# A nanobody against a SLAP domain-containing protein

The target is a SLAP domain-containing protein from Alkalibacillus, or possibly one domain of it.

Target sequence: MQRLMFEPKWDKTIADQDRKWIKAQFNQLIFADDSSIQFTILKHAYNHRNHLLVTVLIHNLSDQPVRLDSTIIDWANQATGTFTVPIDIQAKHSMPWTFIFTDYKTPIDEDDELVIRGWCKKS

The site spans helical residues such as Trp10, Asp18 and Trp21, strand residues such as Asn47 and Thr98, and a loop carrying His48 and Arg49.

Starting nanobody: QVQLQESGGGLVEAGGSLRLSCLGSGLSAIWIEAGWFRQAPGKEREFVASINGQIDDTNYADSVKGRFTISRDNAKNTVYLQMSSLKPEDTAVYYCAGDFALTDLVWGQGTQVTVSS

Structure prediction before any mutation:
């Protein structure tokens, strides 16, 4: 059974209203029997330097903890970036996170999917 | 609705120090990033400093590196700008900006910093 978790800094500082809203969004989701990483987009916005902020639920649908380290993530053909999430996402857990894309194409279509494209490997 | 209020501005002698505060209120949402900008008379608003709260990364404009420090106090929902070795060219209105996970960008109203020779 998929469960919701929060990264420690998020957990300490999130407002009760936002926590409840995220739980409600999570509880509406139906997951296929899948052992992959998937994303649900919650909101996009633009930061004070006009970079694209995308807040998602990261779903670990597998039976193992997963760490996103130097992971290439595309949002369709409109944005791409390389990201590291600093903690493990536990098996069968979903976690909110915000990705910041410095390069993107407008207009943004939130119906497009975020997908992992690959990893930046050390030799 | 999140609101930001700056404080701590004022008049200070060159070489002095000043600490600006930016208090978030309302929804108290997750600070993804916080930033300080400034605008001097007759100039465009310019970036001063930012902090990314998810990965503890900071950025500074070249003109303030080594003199200014941005920091957060999550318990107080407050972002600080510690300014040291102040110069007359640091004279400006300083604005706080907040980038939150579930809300749009929020700006404060600004606080005046005046550095005298």
């Amino acid at each position: 059974m998929q469960r919701l978790m929060f990264e420690p800094k998020w957990d300490k500082t999130i407002a009760d209203q936002d926590r409840k809203w995220i739980k409600a969004q999570f509880n509406q989701l139906i997951f296929a029997d899948d052992s992959s990483i998937q994303f649900t987009i919650l909101k996009h916005a633009y930061n004070h330097r006009n970079h694209l902020l995308v807040t998602v639920l990261i779903h670990n649908l597998s039976d193992q903890p997963v760490r996103l380290d130097s992971t290439i993530i595309d949002w369709a053909n409109q944005a791409t970036g390389t990201f590291t999430v600093p903690i493990d996402i536990q098996a069968k857990h979903s976690m909110p996170w915000t990705f910041i894309f410095t390069d993107y194409k407008t207009p943004i279509d939130e119906d497009d999917e975020l997908v992992i494209r690959g990893w930046c490997k050390k030799s | 609705q999140v609101q930001l209020q700056e404080s701590g501005g004022g008049l200070v002698e060159a070489g002095g120090s000043l600490r600006l505060s930016c208090l978030g209120s309302g929804l108290s949402a997750i600070w993804i990033e916080a930033g300080w900008f400034r605008q001097a008379p007759g100039k465009e608003r310019e970036f001063v400093a930012s902090i990314n709260g998810q990965i503890d990364d900071t950025n500074y404009a070249d003109s303030v590196k080594g003199r200014f420090t941005i920091s957060r106090d999550n318990a107080k929902n407050t972002v600080y700008l510690q300014m040291s070795s102040l110069k007359p060219e640091d004279t400006a209105v300083y604005y706080c900006a907040g980038d939150f996970a579930l809300t749009d960008l929020v700006w404060g109203q600004g606080t005046q910093v005046t550095v005298s020779s």

None of these binders has been made or tested; all structures and binding effects are predictions. Numbering is sequential along each chain. Mutated residues belong to the binder, and the partners they touch belong to the target. Each variant is built on and compared with the current lead, initially the starting nanobody.

## CDR1 and CDR3 around the target's Trp10

What does Gly35→Asp/Ala101→Ser do? Gly35 in CDR1 grazes His48, while Ala101 in CDR3 rests on Trp10 and hydrogen-bonds to Thr55 through its backbone.

Prediction: The modelled interface deteriorates. Ser101 keeps alanine's contacts and Asp35 only brushes His48 and Arg49. The binder's Ser50 gains a hydrogen bond to Arg49, but its Glu33 and Asp99 lose interactions with His48, perhaps unsettled by another acid nearby.

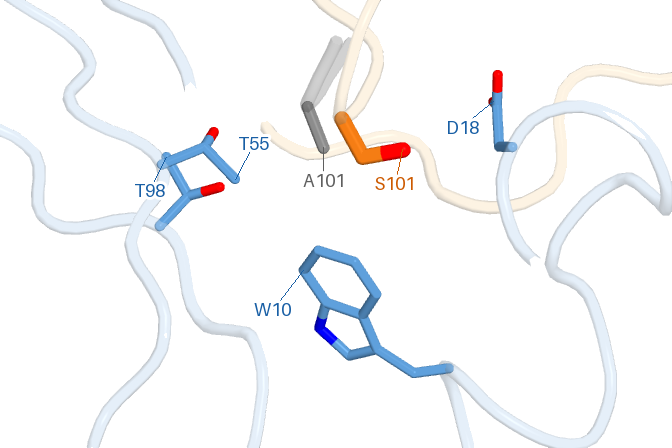
Ala101→Ser, with the old side chain gray, the new one orange, and target residues Trp10, Asp18, Thr55 and Thr98 blue. Throughout, dashed lines are the polar contacts of just the one model drawn; the text goes by what most predictions agree on, which may be fewer bonds.

How does Ile30→Val/Leu102→Phe fare? Ile30 in CDR1 lies against Trp10, Thr13 and Ile14, and Leu102 in CDR3 against Asp18, Trp21 and Ile22.

Prediction: This variant is predicted to bind more tightly and becomes the current lead. Val30 retains Trp10 and Ile14. Phe102 keeps leucine's partners, adds Trp10 and Thr55, and makes a backbone hydrogen bond to Lys43. The ring probably fills this largely nonpolar pocket better, though either mutation could account for the gain.

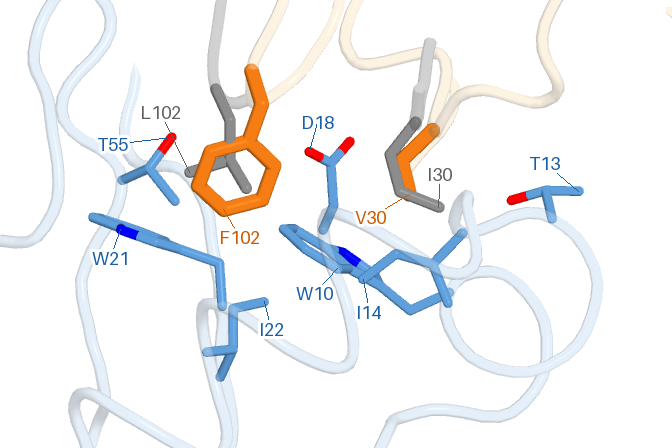
Ile30→Val/Leu102→Phe among target residues including Trp10, Ile14, Trp21 and Ile22.

What follows from Ile32→Thr/Ser50→Gln? Ile32 in CDR1 sits against Leu53, Thr98 and Ile100; Ser50 in CDR2 hardly reaches His48 and Arg49.

Prediction: The predicted effect is strongly negative. The binder cannot be placed reliably, so its new contacts are unknown. A smaller, polar threonine may suit this hydrophobic patch poorly, but Gln50 could also be responsible.

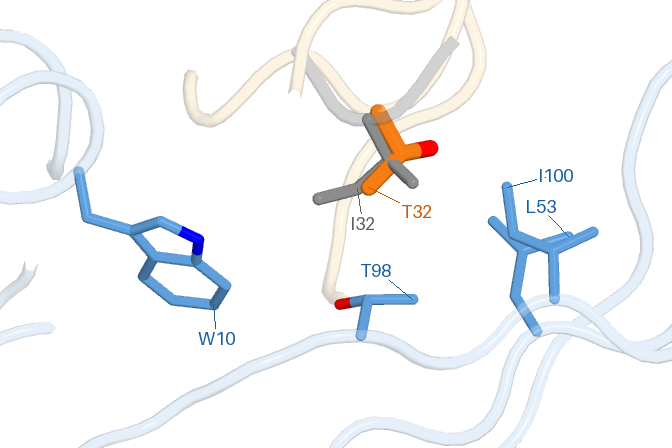
Ile32→Thr with the target's Trp10, Leu53, Thr98 and Ile100.

Thr103 in CDR3 only skims Lys43. What happens with Thr103→Arg?

Prediction: The modelled interface improves, and Arg103 joins the current lead. It forms a salt bridge with Asp18. This charge pairing seems to outweigh the loss of two binder contacts, from Ile32 to Leu53 and from Phe102 to Lys43.

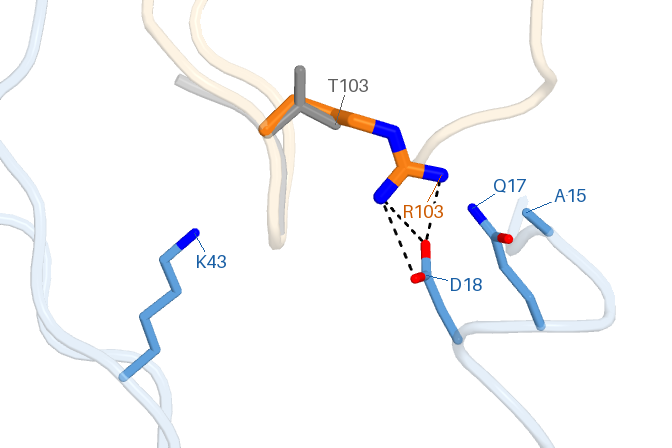
Thr103→Arg near the target's Gln17, Asp18 and Lys43.

## CDR1 and CDR2 along the target's Thr13 and Lys9

What comes of Ser28→Ile/Val30→Ile? In the current lead, Ser28 of CDR1 hydrogen-bonds to the Thr13 backbone and touches Ala15, while Val30 meets Trp10 and Ile14.

Prediction: The pair is predicted to bind more weakly. Ile30 regains Thr13, but Ile28 has no hydroxyl for serine's hydrogen bond, and the binder's Ala29 loses its backbone bond to Thr13. Added bulk at either position may displace the loop.

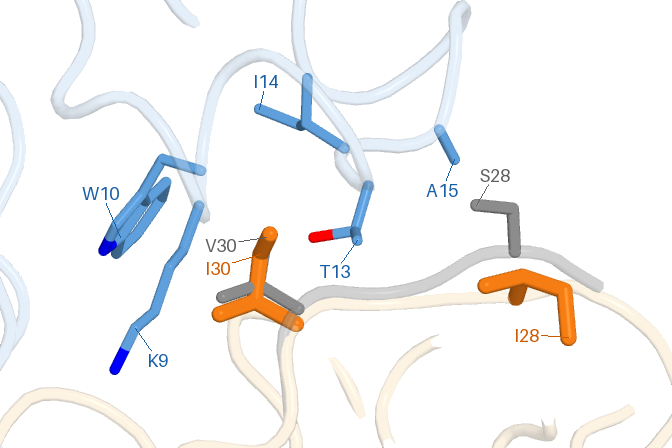
Ser28→Ile/Val30→Ile beside the target's Trp10, Thr13, Ile14 and Ala15.

And Ser28→Thr alone, starting from the same contacts with Thr13 and Ala15?

Prediction: The predicted effect is neutral, so Ser28 stays. Thr28 makes only glancing contact with both, which suggests that serine's hydrogen bond contributes little.

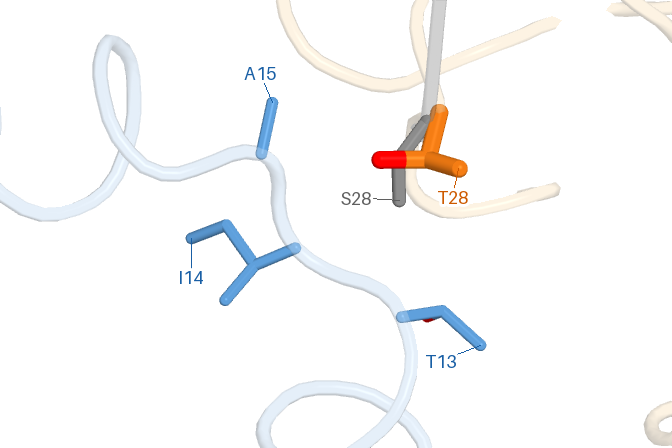
Ser28→Thr alongside the target's Thr13, Ile14 and Ala15.

Asp56 in CDR2 forms a salt bridge with Lys9. What does Asp56→Asn do?

Prediction: Predicted binding is about the same, and Asp56 remains. The uncharged amide scarcely touches Lys9. The bridge may be worth little because water competes for both charges.

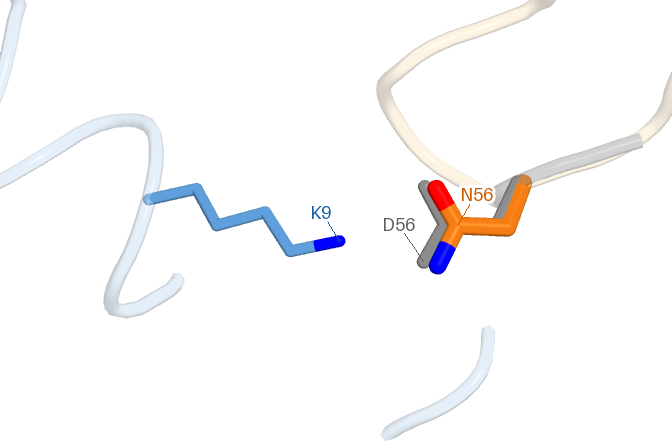
Asp56→Asn opposite the target's Lys9.

## Around the target's Asn47, His48 and Arg49

Ser50 lies just within reach of Arg49. How does Ser50→Arg turn out?

Prediction: The modelled interface holds steady, and the mutation is not kept. Arg50 packs against Arg49, but repulsion between the two positive charges may cancel the benefit.

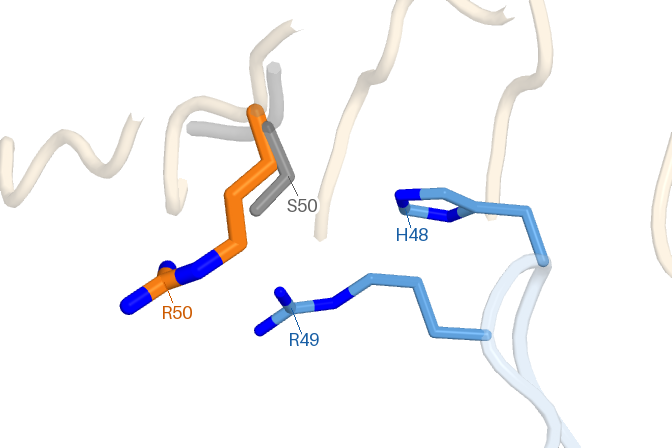
Ser50→Arg by the target's His48 and Arg49.

Asp99 in CDR3 touches Asn47 and hydrogen-bonds to both the backbone and side chain of His48. What is the effect of Asp99→Val?

Prediction: The predicted effect is positive, making this the current lead. Val99 still touches Asn47 and gives up both hydrogen bonds, while the backbone of the binder's Val106 gains one to His48. Stripping water from the aspartate may have cost more than its bonds repaid.

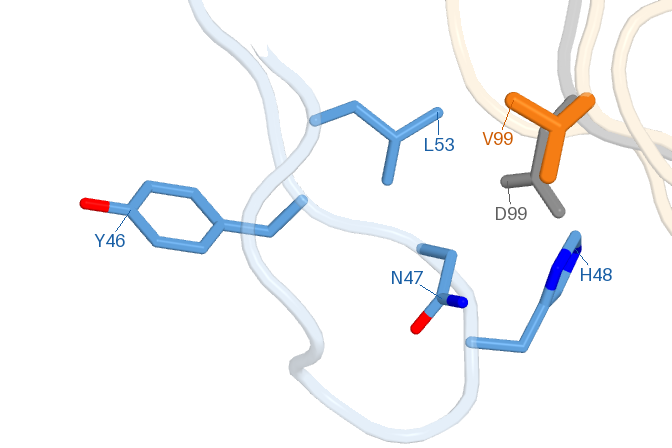
Asp99→Val with the target's Tyr46, Asn47, His48 and Leu53.

Leu105 in CDR3 leans on Asn47 and His48. What about Leu105→Pro?

Prediction: Little changes in predicted binding, and Leu105 stays. Pro105 keeps only His48, and the binder's Phe102 picks up Leu42, so the small shifts may balance.

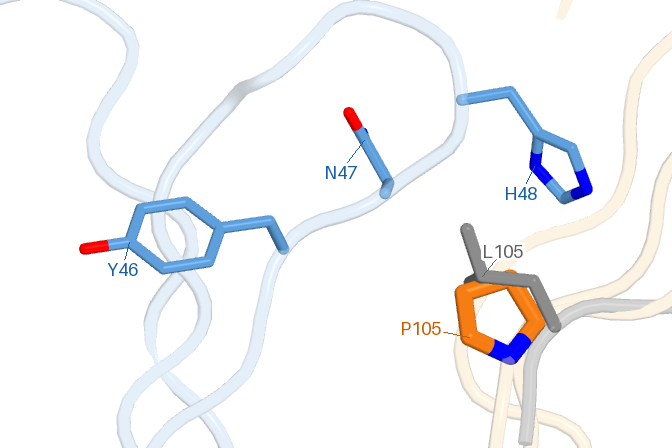
Leu105→Pro near the target's Tyr46, Asn47 and His48.

What if Leu105→Lys puts a charge where leucine meets Asn47 and His48?

Prediction: The predicted effect is again neutral, leaving the current lead in place. Lys105 touches both partners and hydrogen-bonds to the Asn47 backbone. Its long carbon chain probably stands in for leucine.

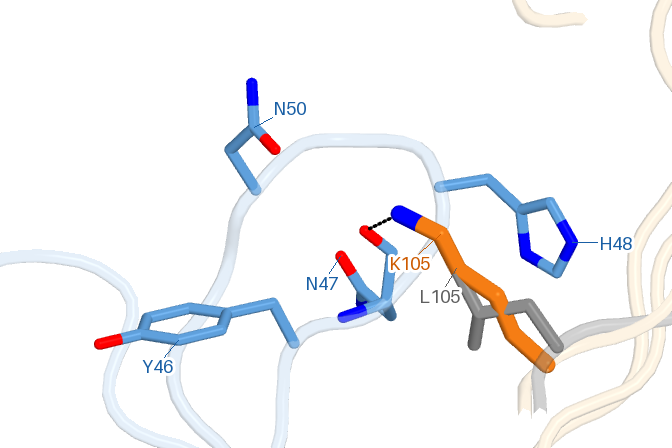
Leu105→Lys with the target's Tyr46, Asn47, His48 and Asn50.

## The target's helices and their connecting loop

Val30 nestles against Trp10 and Ile14. What does Val30→His bring?

Prediction: The variant is predicted to bind more weakly. His30 contacts Lys9, Trp10 and Thr13, hydrogen-bonding to the latter two, but loses Ile14. Compact nonpolar packing seems to suit this spot better than extra polar bonds.

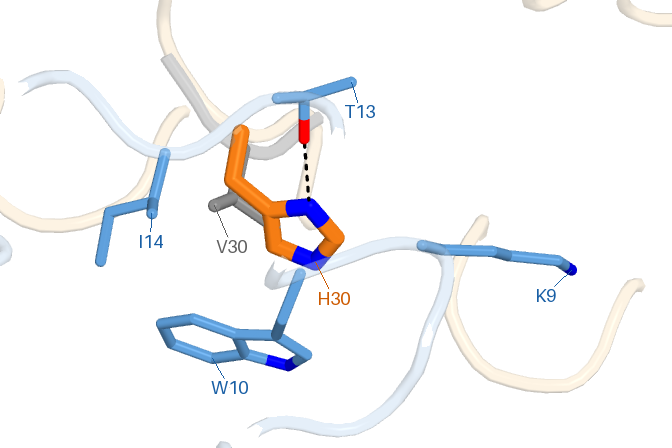
Val30→His amid the target's Lys9, Trp10, Thr13 and Ile14.

How does Ser28→Thr/Asp56→Gly compare? Ser28 now merely brushes Thr13, Ile14 and Ala15, and Asp56 still pairs with Lys9.

Prediction: The modelled interface is about as good as before, and neither mutation is adopted. Thr28 remains peripheral and Gly56 has no lasting target contact, again suggesting that the Lys9 bridge is dispensable.

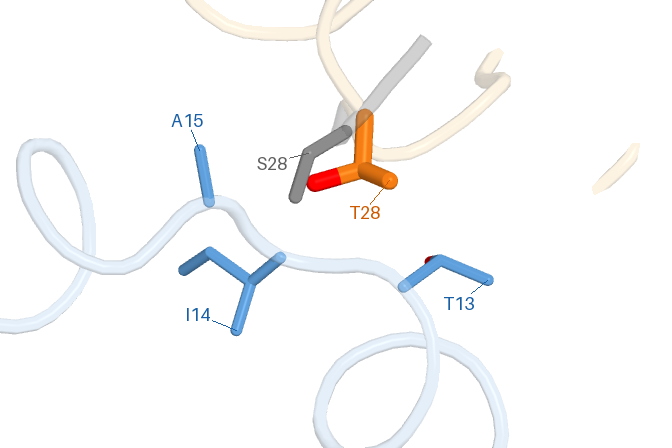
Ser28→Thr next to the target's Thr13, Ile14 and Ala15.

What results from Ser28→Thr/Arg103→Tyr, which replaces that lightly touching serine and the arginine paired with Asp18?

Prediction: Here the predicted effect is negative. Thr28 settles against Thr13, while Tyr103 touches Asp18 and hydrogen-bonds to it and Gln17. Since Ser28→Thr is neutral in earlier variants, the lost salt bridge is the likelier cause.

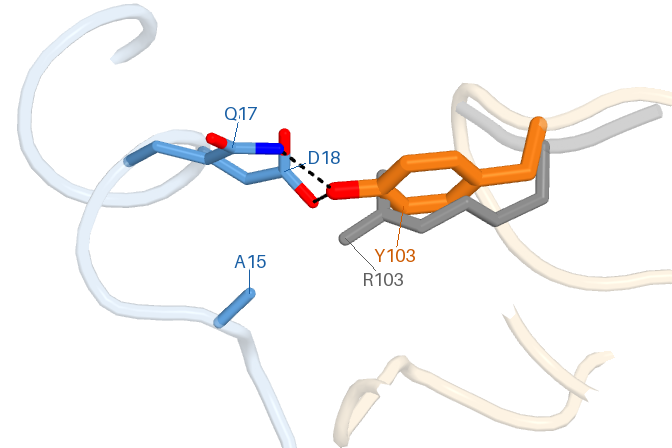
Arg103→Tyr facing the target's Ala15, Gln17 and Asp18.

What does Ser28→His do where serine skims Thr13, Ile14 and Ala15?

Prediction: Predicted binding is essentially unchanged, so serine stays. His28 only grazes Thr13 and Ala15, probably too lightly to matter.

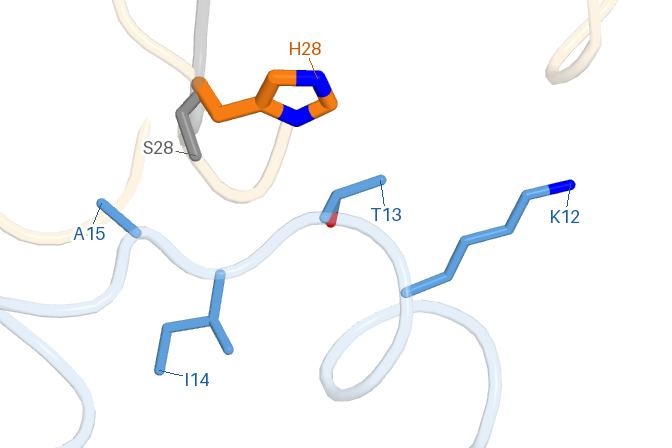
Ser28→His beside the target's Lys12, Thr13, Ile14 and Ala15.

Phe102 contacts Trp10, Asp18, Trp21, Ile22 and Thr55. How does Phe102→Gln fare?

Prediction: The modelled interface deteriorates sharply, and Phe102 is retained. Gln102 holds only Asp18 and Trp21, and the binder's Val106 loses its bond to His48. A flexible polar amide apparently cannot replace the ring's broad hydrophobic surface.

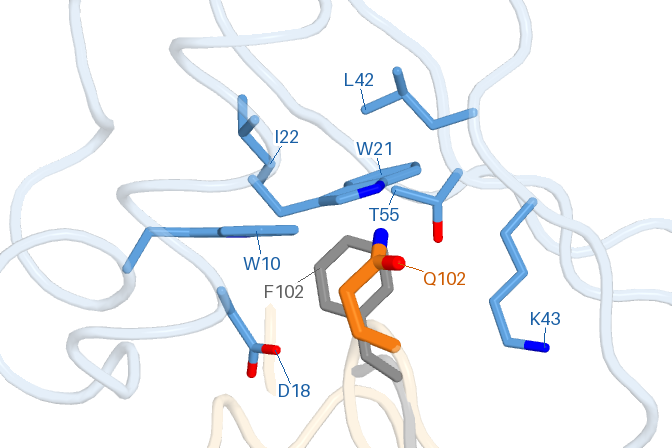
Phe102→Gln among target residues including Trp10, Asp18, Trp21, Ile22 and Thr55.

## The whole interface

The best design carries Ile30→Val/Asp99→Val/Leu102→Phe/Thr103→Arg. It is predicted to bind far more tightly than the start, and its interface is modelled with confidence.

Final sequence: QVQLQESGGGLVEAGGSLRLSCLGSGLSAVWIEAGWFRQAPGKEREFVASINGQIDDTNYADSVKGRFTISRDNAKNTVYLQMSSLKPEDTAVYYCAGVFAFRDLVWGQGTQVTVSS

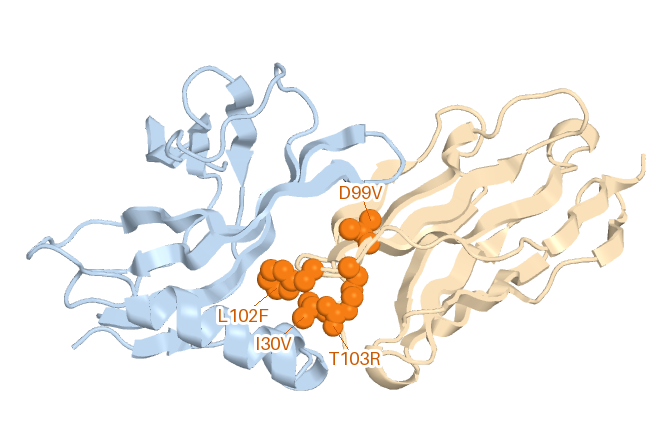
The final complex, with the target pale blue, the binder pale orange, and side chains that differ from the start as orange spheres.

The predictions favor hydrophobic packing around the target's Trp10: an aromatic ring at binder position 102, a compact valine at 30 and probably isoleucine at 32. They also favor arginine at 103 to pair with the target's Asp18, and valine over aspartate at 99 beside its Asn47. The binder's Glu33 and Gln54 add hydrogen bonds, and its framework aromatics cover the target's His48 and Arg49, though no variant mutates them.

Binder positions 28, 50, 56 and 105 each accept some substitutions with no predicted gain. The predictions disfavor glutamine at 102 and histidine at 30 and, less certainly because the mutations come in pairs, threonine at 32, an acid at 35 and tyrosine at 103. On this surface, extra hydrogen bonds appear to be a poor trade for snug nonpolar packing or the salt bridge to Asp18.